# Exploring a minibinder against chemotaxis protein CheC

The target is chemotaxis protein CheC from Acidihalobacter: MNAAEMQVFVDATTHYFTQSTGLEAEVHAPYLSDTEVPDIFDYTGVISVVGEFRGCIYFSAPRAMMRHLLIEMGEQNHSDDYLLDMIGEIANTLSGNARRYFGPEFIISVPVSLKGELTDIRPPSDLRPYVIPVRWKSYRSVLVICVERG

The starting minibinder: MTDEERKRRRREIVRANRGEGLNPFAAFYLTDEEFEEYVAALRRLRADPSDPEAQAAYNRLKDIIVDRFYQ

Structure prediction before any mutation:
Amino acid sequence: MNAAEMQVFVDATTHYFTQSTGLEAEVHAPYLSDTEVPDIFDYTGVISVVGEFRGCIYFSAPRAMMRHLLIEMGEQNHSDDYLLDMIGEIANTLSGNARRYFGPEFIISVPVSLKGELTDIRPPSDLRPYVIPVRWKSYRSVLVICVERG
Amino acid sequence: MTDEERKRRRREIVRANRGEGLNPFAAFYLTDEEFEEYVAALRRLRADPSDPEAQAAYNRLKDIIVDRFYQ
């Protein structure tokens, strides 16, 4: 994966927040991480990628951001189950949009949603992840792309 | 049944078939037939995450959801 290919994810993220909330997210320029597992927040949605590609994609956000997203979408239930559902859905939608550009051999898994687990993310150990910082309202979140053509 | 009730019911069915991950957009973006296919694919993937037929169905239906979402 290269920086130009990361623009696909930047655009998908921008459109996701506008489409789902009516508010634009501030999506910052992608950069290569110096660490194998970049910082994560309270909730993380993880997608595995297989086929001609290998690795994972994850989106991580603070609890407060996830609650606010549910409010903007008109959802009255803010339990952990709904927050986990939402973080998994974000990761799933952003990864699914990538399939439009990388083709049918970019095969995505059903998402795994995690709460408070900072050490349980298992990206491929030989890949440097791209990090895409995302700010929505006053909240910071992150989209992490750790994928290669196999 | 209201659109909100239909979405809630679909969300519960998806959750029951794949554990935690939920796609609330399936309630807006899939026909009843497409939704049945989606749930069937999720059931198979829950039993065998490497099932190639179920992976293909899941990814195809996800493409439909995403395409309709981004219109």
């Amino acid at each position: 994966m290269n920086a130009a290919e990361m623009q696909v994810f930047v655009d998908a993220t921008t459109h996701y927040f506008t489409q789902s909330t009516g508010l634009e997210a501030e999506v910052h320029a992608p950069y290569l991480s110096d660490t194998e597992v970049p910082d994560i927040f309270d909730y993380t949605g993880v997608i595995s990628v297989v086929g001609e590609f290998r690795g994972c994609i994850y989106f991580s956000a603070p609890r407060a951001m996830m609650r606010h997203l549910l409010i903007e979408m008109g959802e009255q239930n803010h339990s952990d189950d709904y927050l986990l559902d939402m973080i998994g859905e974000i990761a799933n939608t952003l990864s699914g949009n990538a399939r439009r550009y990388f083709g049918p051999e970019f095969i995505i898994s059903v998402p795994v949603s995690l709460k408070g687990e900072l050490t349980d993310i298992r990206p491929p150990s030989d890949l440097r992840p791209y990090v895409i910082p995302v700010r929505w309202k006053s909240y910071r979140s992150v989209l992490v792309i750790c994928v290669e053509r196999g | 049944m209201t659109d909100e009730e239909r979405k809630r019911r679909r969300r519960e069915i998806v959750r029951a078939n794949r554990g935690e991950g939920l796609n609330p957009f399936a309630a807006f973006y899939l026909t009843d037939e497409e939704f049945e296919e989606y749930v069937a694919a999720l059931r198979r993937l829950r039993a065998d995450p490497s099932d190639p037929e179920a992976q293909a169905a899941y990814n195809r239906l996800k493409d439909i959801i995403v395409d309709r979402f981004y219109q």

All structures and binding effects here are computed estimates that only experiments could confirm.

## p.Asn23Pro and p.Ala26Leu

What happens when the binder's loop takes on p.Asn23Pro and p.Ala26Leu? The predicted effect is positive. Pro23 rests against target Glu89, as asparagine did, while Leu26 reaches target Glu89 and Thr93, where alanine had no lasting contact. A stiffer loop or fuller packing could be responsible. Both replacements enter the parent sequence, the best design so far, against which each new candidate is judged.

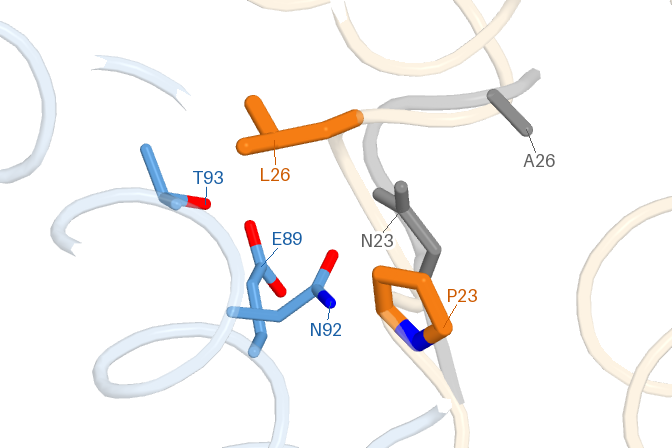
Binder p.Asn23Pro and p.Ala26Leu near target Glu89, Asn92 and Thr93, with old side chains gray, new ones orange and target residues blue. In every panel, a dashed line is a polar contact in that particular model; the discussion ignores those that don't recur across predictions.

## p.Asn59Arg and p.Val66Arg

How does the binder's third helix respond to p.Asn59Arg and p.Val66Arg? The predicted effect is strongly negative. In the parent sequence, Asn59 hydrogen-bonds to target Arg99 and the Ile108 backbone, and Val66 lies against target Gly96 and Asn97. This candidate cannot be placed reliably, so crowding and charge repulsion near Arg99 are only plausible explanations.

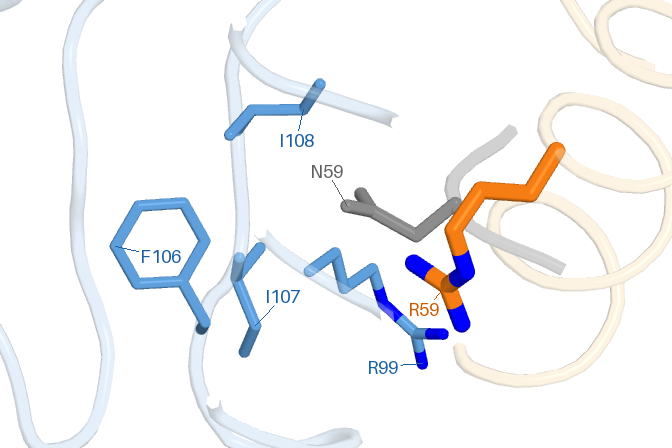
Binder p.Asn59Arg beside target Arg99, Ile107 and Ile108.

## p.Glu20Asp and p.Tyr58Arg

What about p.Glu20Asp in the loop with p.Tyr58Arg in the third helix? The prediction is roughly neutral, and the parent sequence stays. Binder Tyr58 hydrogen-bonds to target Asn92 and covers Ser109 and Val110, whereas arginine only grazes Val110. Binder Asp20 now meets that valine, and new backbone hydrogen bonds elsewhere may help offset the losses.

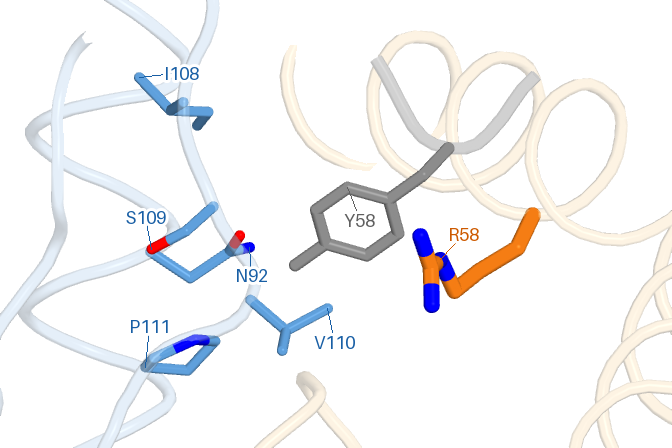
Binder p.Tyr58Arg with target Asn92, Ser109 and Val110.

## p.Val66Tyr

Where does p.Val66Tyr, alone in the third helix, take the design? Its predicted effect is sharply negative. The ring keeps valine's contact with target Gly96 but exchanges Asn97 for Thr93. Glycine lets neighboring helices approach closely, so this spot probably suits a compact side chain.

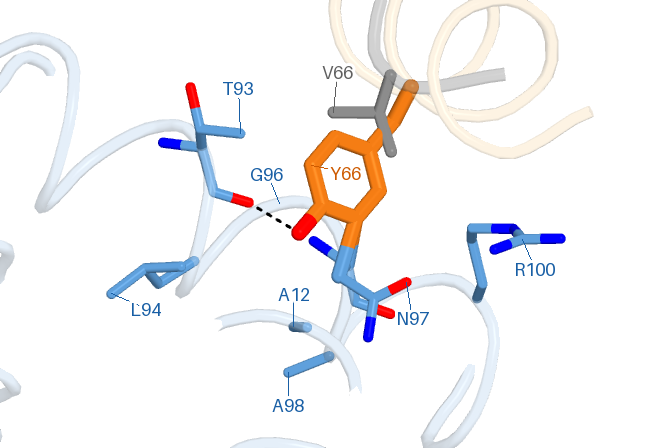
Binder p.Val66Tyr facing target Thr93, Gly96 and Asn97.

## p.Leu26Gly and p.Phe69Gln

What follows from p.Leu26Gly in the loop and p.Phe69Gln in the third helix? A negative effect is predicted. Binder Leu26 covers target Glu89 and Thr93, and binder Phe69 sits against target Tyr16, Gln19 and Thr93. Their replacements only brush this surface, suggesting a cost from lost nonpolar packing at either site or both.

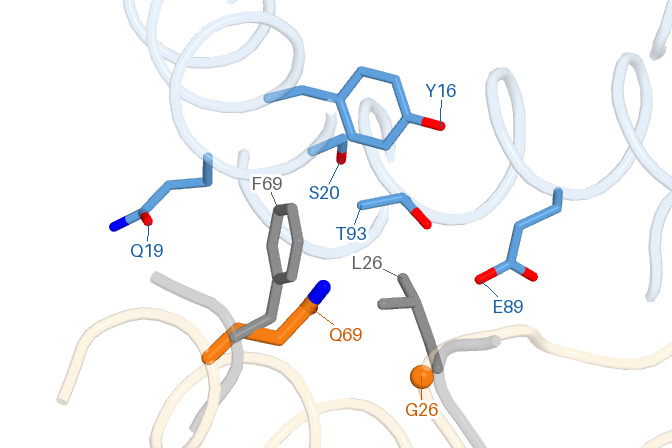
Binder p.Phe69Gln and p.Leu26Gly near target Tyr16, Gln19, Glu89 and Thr93.

## p.Phe69Ser

And if p.Phe69Ser is the only replacement? Here the predicted effect is strongly negative. Serine hydrogen-bonds to target His15, but the ring's packing against target Tyr16, Gln19 and Thr93 disappears, and the binder shifts position. The phenyl ring appears to help seat this end of the third helix.

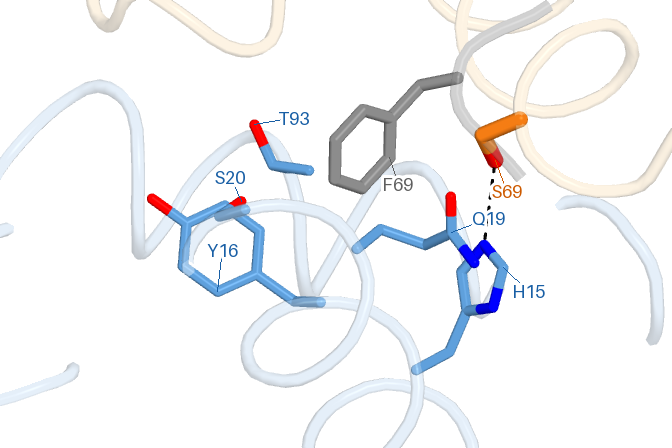
Binder p.Phe69Ser among target His15, Tyr16, Gln19 and Thr93.

## p.Asp63Arg and p.Phe69Met

How does a candidate with p.Asp63Arg and p.Phe69Met in the third helix fare? The predicted effect is negative, and large. The replacements remove binder Asp63's salt bridge to target Arg99 and the ring beside target Tyr16. No dependable arrangement emerges, so we can only suspect that like charges repel or that flexible methionine substitutes poorly for the ring.

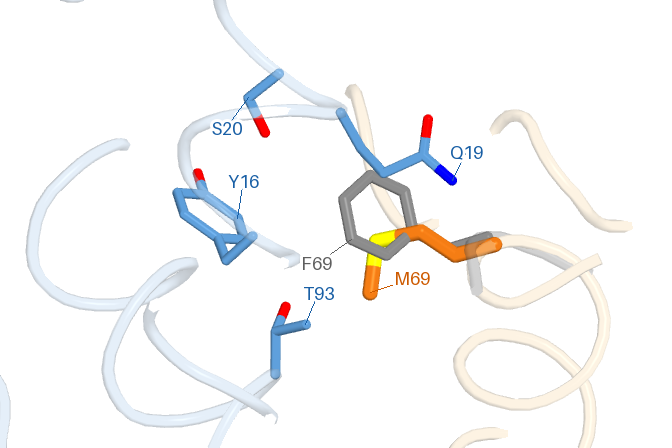
Binder p.Phe69Met, laid onto the parent's pose, near target Tyr16, Gln19 and Thr93.

## p.Gly21Arg and p.Leu26Gly

What if the loop trades glycines through p.Gly21Arg and p.Leu26Gly? The predicted effect comes out negative. Binder Gly21 only skims target Asp85, while arginine lies along Asp81, Leu84 and Asp85 and forms a salt bridge with Asp81. Binder Gly26, however, loses leucine's contacts. Both candidates carrying Gly26 fall behind, which suggests that leucine matters, though neither isolates it.

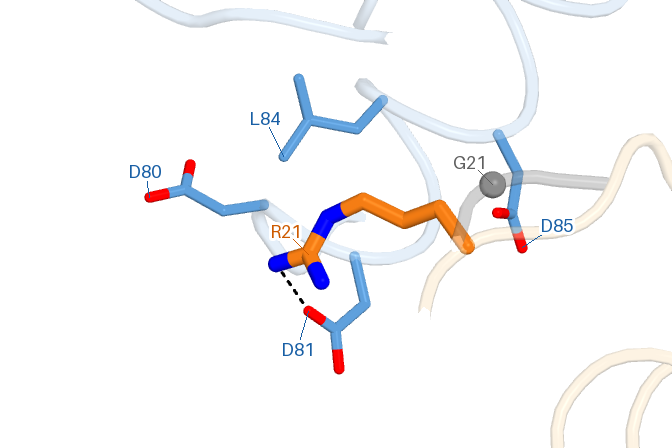
Binder p.Gly21Arg beside target Asp81, Leu84 and Asp85.

## p.Pro24Val

What does p.Pro24Val do in the same loop? It has a positive predicted effect and joins the parent sequence. Proline leans on target Asp85; valine instead makes a backbone hydrogen bond to target Glu89. The backbone NH that proline lacks is a likely reason, apparently outweighing the salt bridges lost by binder Arg11 and Arg15.

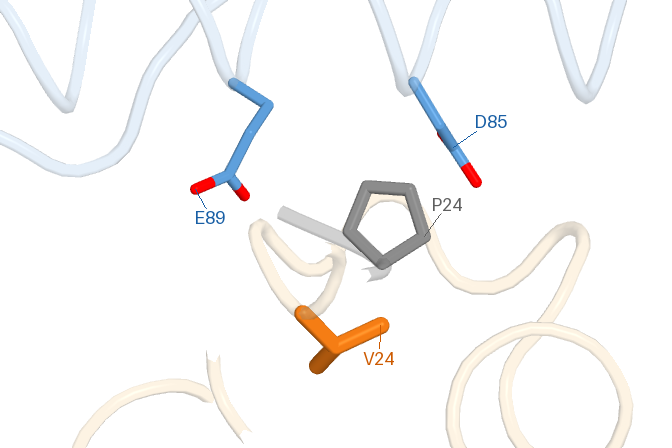
Binder p.Pro24Val with target Asp85 and Glu89.

## p.Arg18Met and p.Pro23Phe

How do the loop replacements p.Arg18Met and p.Pro23Phe compare with this parent sequence? Their predicted effect is heavily negative. Met18 gives up arginine's packing against target Asp81 and Tyr82. Phe23 spreads over target Asp85, Gly88, Glu89 and Asn92 but loses proline's contact with Pro111. Proline's hold on the loop's shape may matter more than a broad footprint.

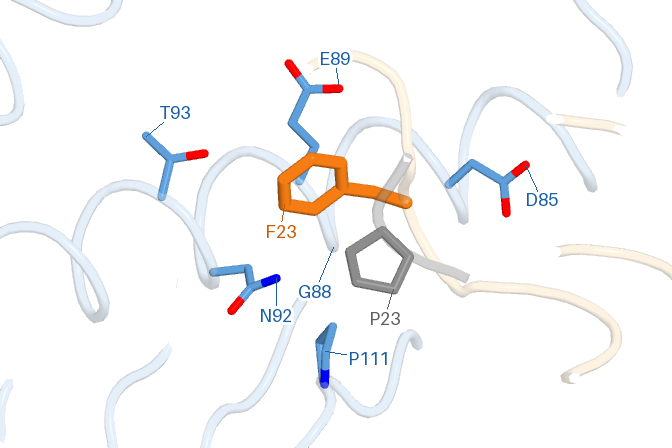
Binder p.Pro23Phe near target Asp85, Glu89, Asn92 and Pro111.

## p.Phe25Lys and p.Asp67Thr

What would you expect of p.Phe25Lys in the loop with p.Asp67Thr in the third helix? A strongly negative effect is predicted. Binder Phe25 nestles among target Leu70, Asp85, Met86 and Glu89, while binder Asp67 pairs with target Arg100. The candidate's placement is too uncertain to read contacts, but putting a charge against leucine and methionine is plausibly costly.

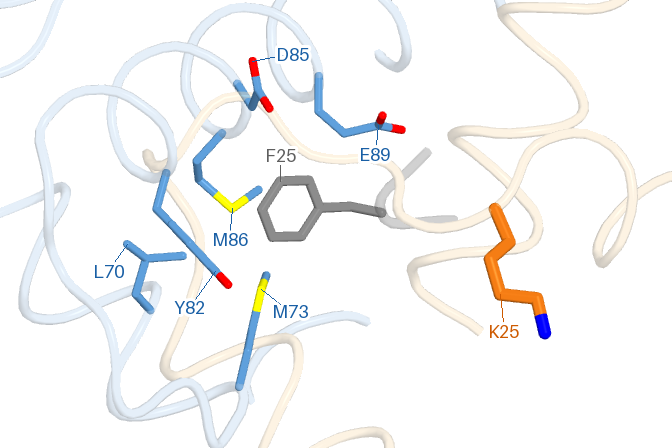
Binder p.Phe25Lys, laid onto the parent's pose, among target Leu70, Met86 and Glu89.

## p.Leu42Met and p.Gln55Asn

Do p.Leu42Met in the second helix and p.Gln55Asn in the third change the picture? The predicted effect is about neutral, and neither is kept. Methionine takes over leucine's contact with target Val110, while the shorter asparagine largely withdraws from target Ile107. These positions seem to tolerate conservative changes.

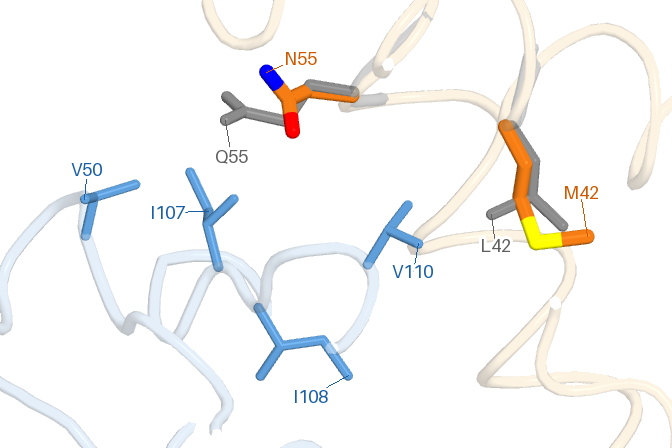
Binder p.Gln55Asn and p.Leu42Met near target Ile107, Ile108 and Val110.

## p.Lys62Thr and p.Phe69Tyr

Which way do p.Lys62Thr and p.Phe69Tyr, both in the third helix, move the prediction? The effect is negative. Threonine loses lysine's salt bridge to target Glu89 and hydrogen bond to Asn92. Binder Tyr69 bonds to the target's Tyr16 backbone but leaves Thr93, and binder Tyr70 lets go of target Ala12. Either replacement could account for the setback.

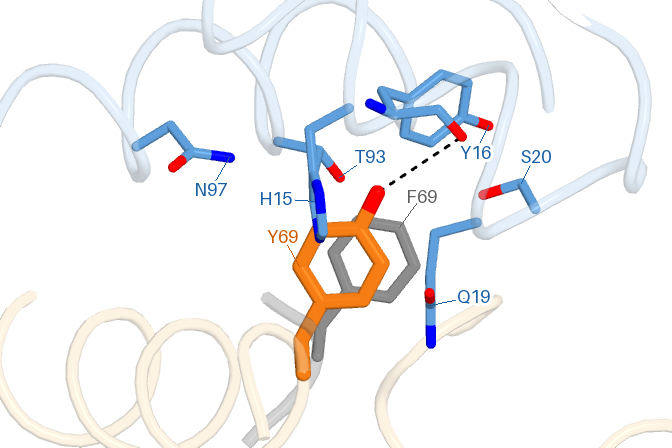
Binder p.Phe69Tyr with target His15, Tyr16, Gln19 and Thr93.

## p.Arg18Met and p.Gln55Leu

What comes of pairing p.Arg18Met in the loop with p.Gln55Leu in the third helix? The predicted effect is essentially neutral, so the parent sequence stands. Met18 keeps target Tyr82 but loses Asp81, and Leu55 touches target Ile107 as glutamine did. Arginine looks dispensable here, which points toward p.Pro23Phe as the trouble in the earlier pairing.

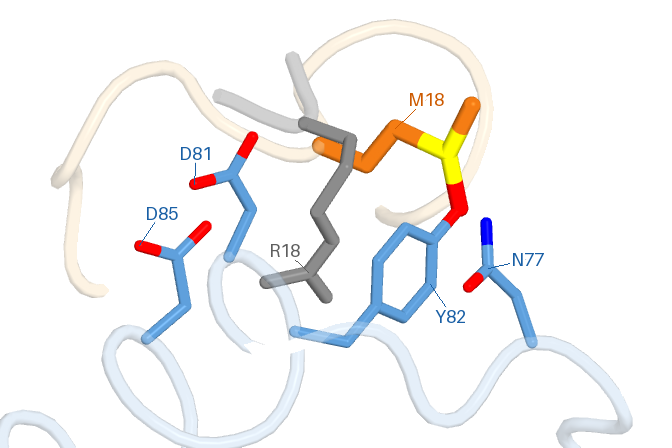
Binder p.Arg18Met beside target Asp81, Tyr82 and Asp85.

## p.Val14Tyr and p.Tyr58Leu

How about p.Val14Tyr in the first helix with p.Tyr58Leu in the third? The predicted effect is negative by a wide margin. Tyr14 loses valine's contact with target Tyr82. Leu58 still meets target Val110 but cannot reproduce tyrosine's hydrogen bonds to target Asn92 and the Ser109 backbone. A ring with a hydroxyl may suit this mixed surface, although the two replacements cannot be separated.

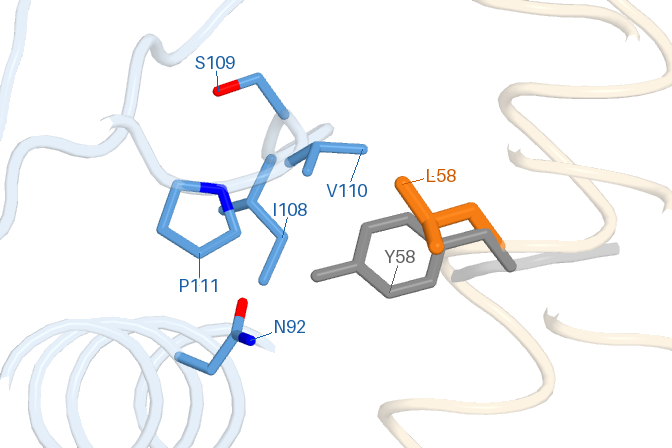
Binder p.Tyr58Leu facing target Asn92, Ile108, Ser109 and Val110.

## p.Arg18Gln and p.Tyr70His

What results from p.Arg18Gln in the loop and p.Tyr70His at the end of the third helix? Together they have a negative predicted effect. Gln18 retains target Tyr82 but not Asp81. His70 gains a hydrogen bond to target Asn97 while losing tyrosine's packing and backbone hydrogen bond at target Ala12, so the longer ring's reach may matter.

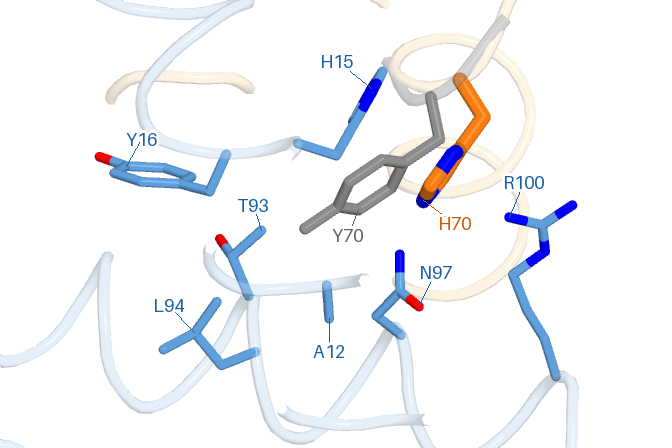
Binder p.Tyr70His among target Ala12, His15, Asn97 and Arg100.

## p.Arg18Val and p.Asp67Gln

Where do p.Arg18Val in the loop and p.Asp67Gln in the third helix lead? The predicted effect is strongly positive, and both enter the parent sequence. Valine preserves arginine's packing against target Asp81 and Tyr82, while Gln67 loses the salt bridge to target Arg100 and finds no stable partner. These contacts do not explain the gain, and neither replacement can claim it alone.

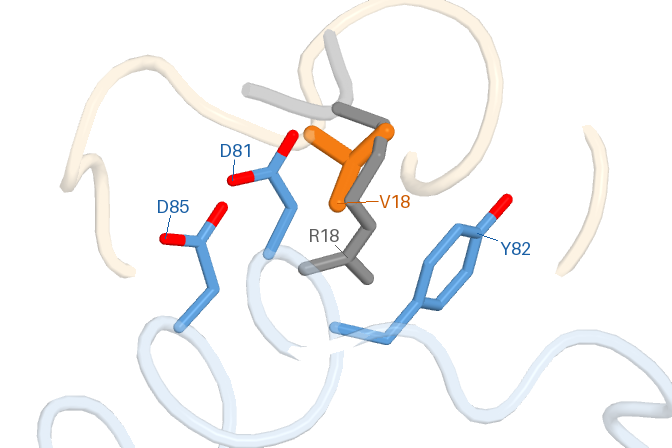
Binder p.Arg18Val near target Asp81, Tyr82 and Asp85.

## p.Pro23Lys and p.Tyr70Ser

What do p.Pro23Lys in the loop and p.Tyr70Ser in the third helix bring? Their predicted effect is deeply negative. Binder Pro23 fits against target Glu89, Asn92 and Pro111, and binder Tyr70 spans target Ala12, His15, Thr93 and Asn97. With no trustworthy complex for this candidate, a looser loop and lost aromatic packing remain conjectures.

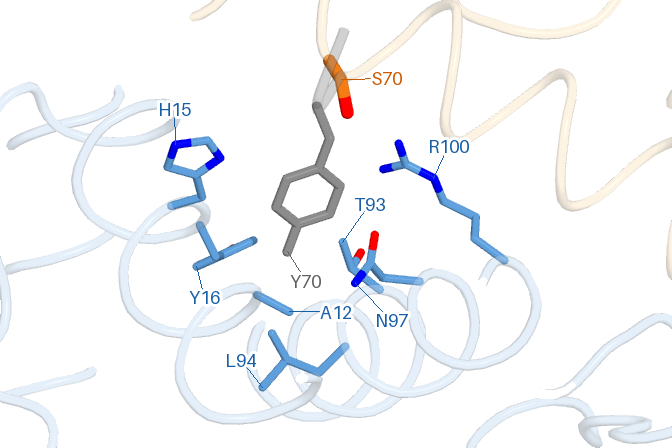
Binder p.Tyr70Ser, laid onto the parent's pose, with target Ala12, His15, Thr93 and Asn97.

## What CheC wants from a binder

The best design carries p.Arg18Val, p.Asn23Pro, p.Pro24Val, p.Ala26Leu and p.Asp67Gln. Their combined predicted effect is strongly positive relative to the start, and the interface is modelled with confidence.

Its sequence: MTDEERKRRRREIVRANVGEGLPVFLAFYLTDEEFEEYVAALRRLRADPSDPEAQAAYNRLKDIIVQRFYQ

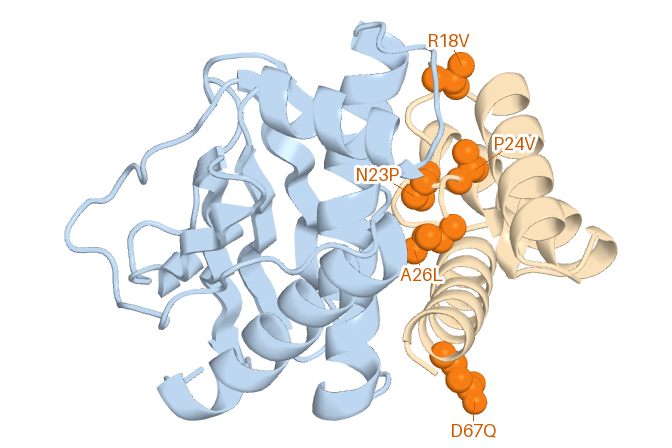
The whole final complex, with the target pale blue, the binder pale orange and side chains that differ from the start as orange spheres.

In the binder's loop, the predictions favor nonpolar side chains on a backbone able to hydrogen-bond to target Asp85 and Glu89. That means proline at 23, valine with its free NH at 24, phenylalanine at 25 against target Leu70 and Met86, and leucine at 26 against target Thr93. Binder Val18 and Gln67 are favored as a pair.

Along the third helix, they favor compact Val66 over target Gly96 and aromatic Phe69 against target Tyr16. With less certainty, since the evidence comes from paired replacements, they favor tyrosines that both pack and hydrogen-bond at 58 and 70, Asn59 and Asp63 as polar partners for target Arg99, and the long Lys62 beside target Asn92. Binder positions 42 and 55 appear more forgiving.

The predictions argue against a bulky residue at binder position 66, small polar residues in place of the rings at 69 and 70, glycine at 26, and positive charge at 25 or facing target Arg99. An added salt bridge or hydrogen bond does not by itself ensure better predicted binding.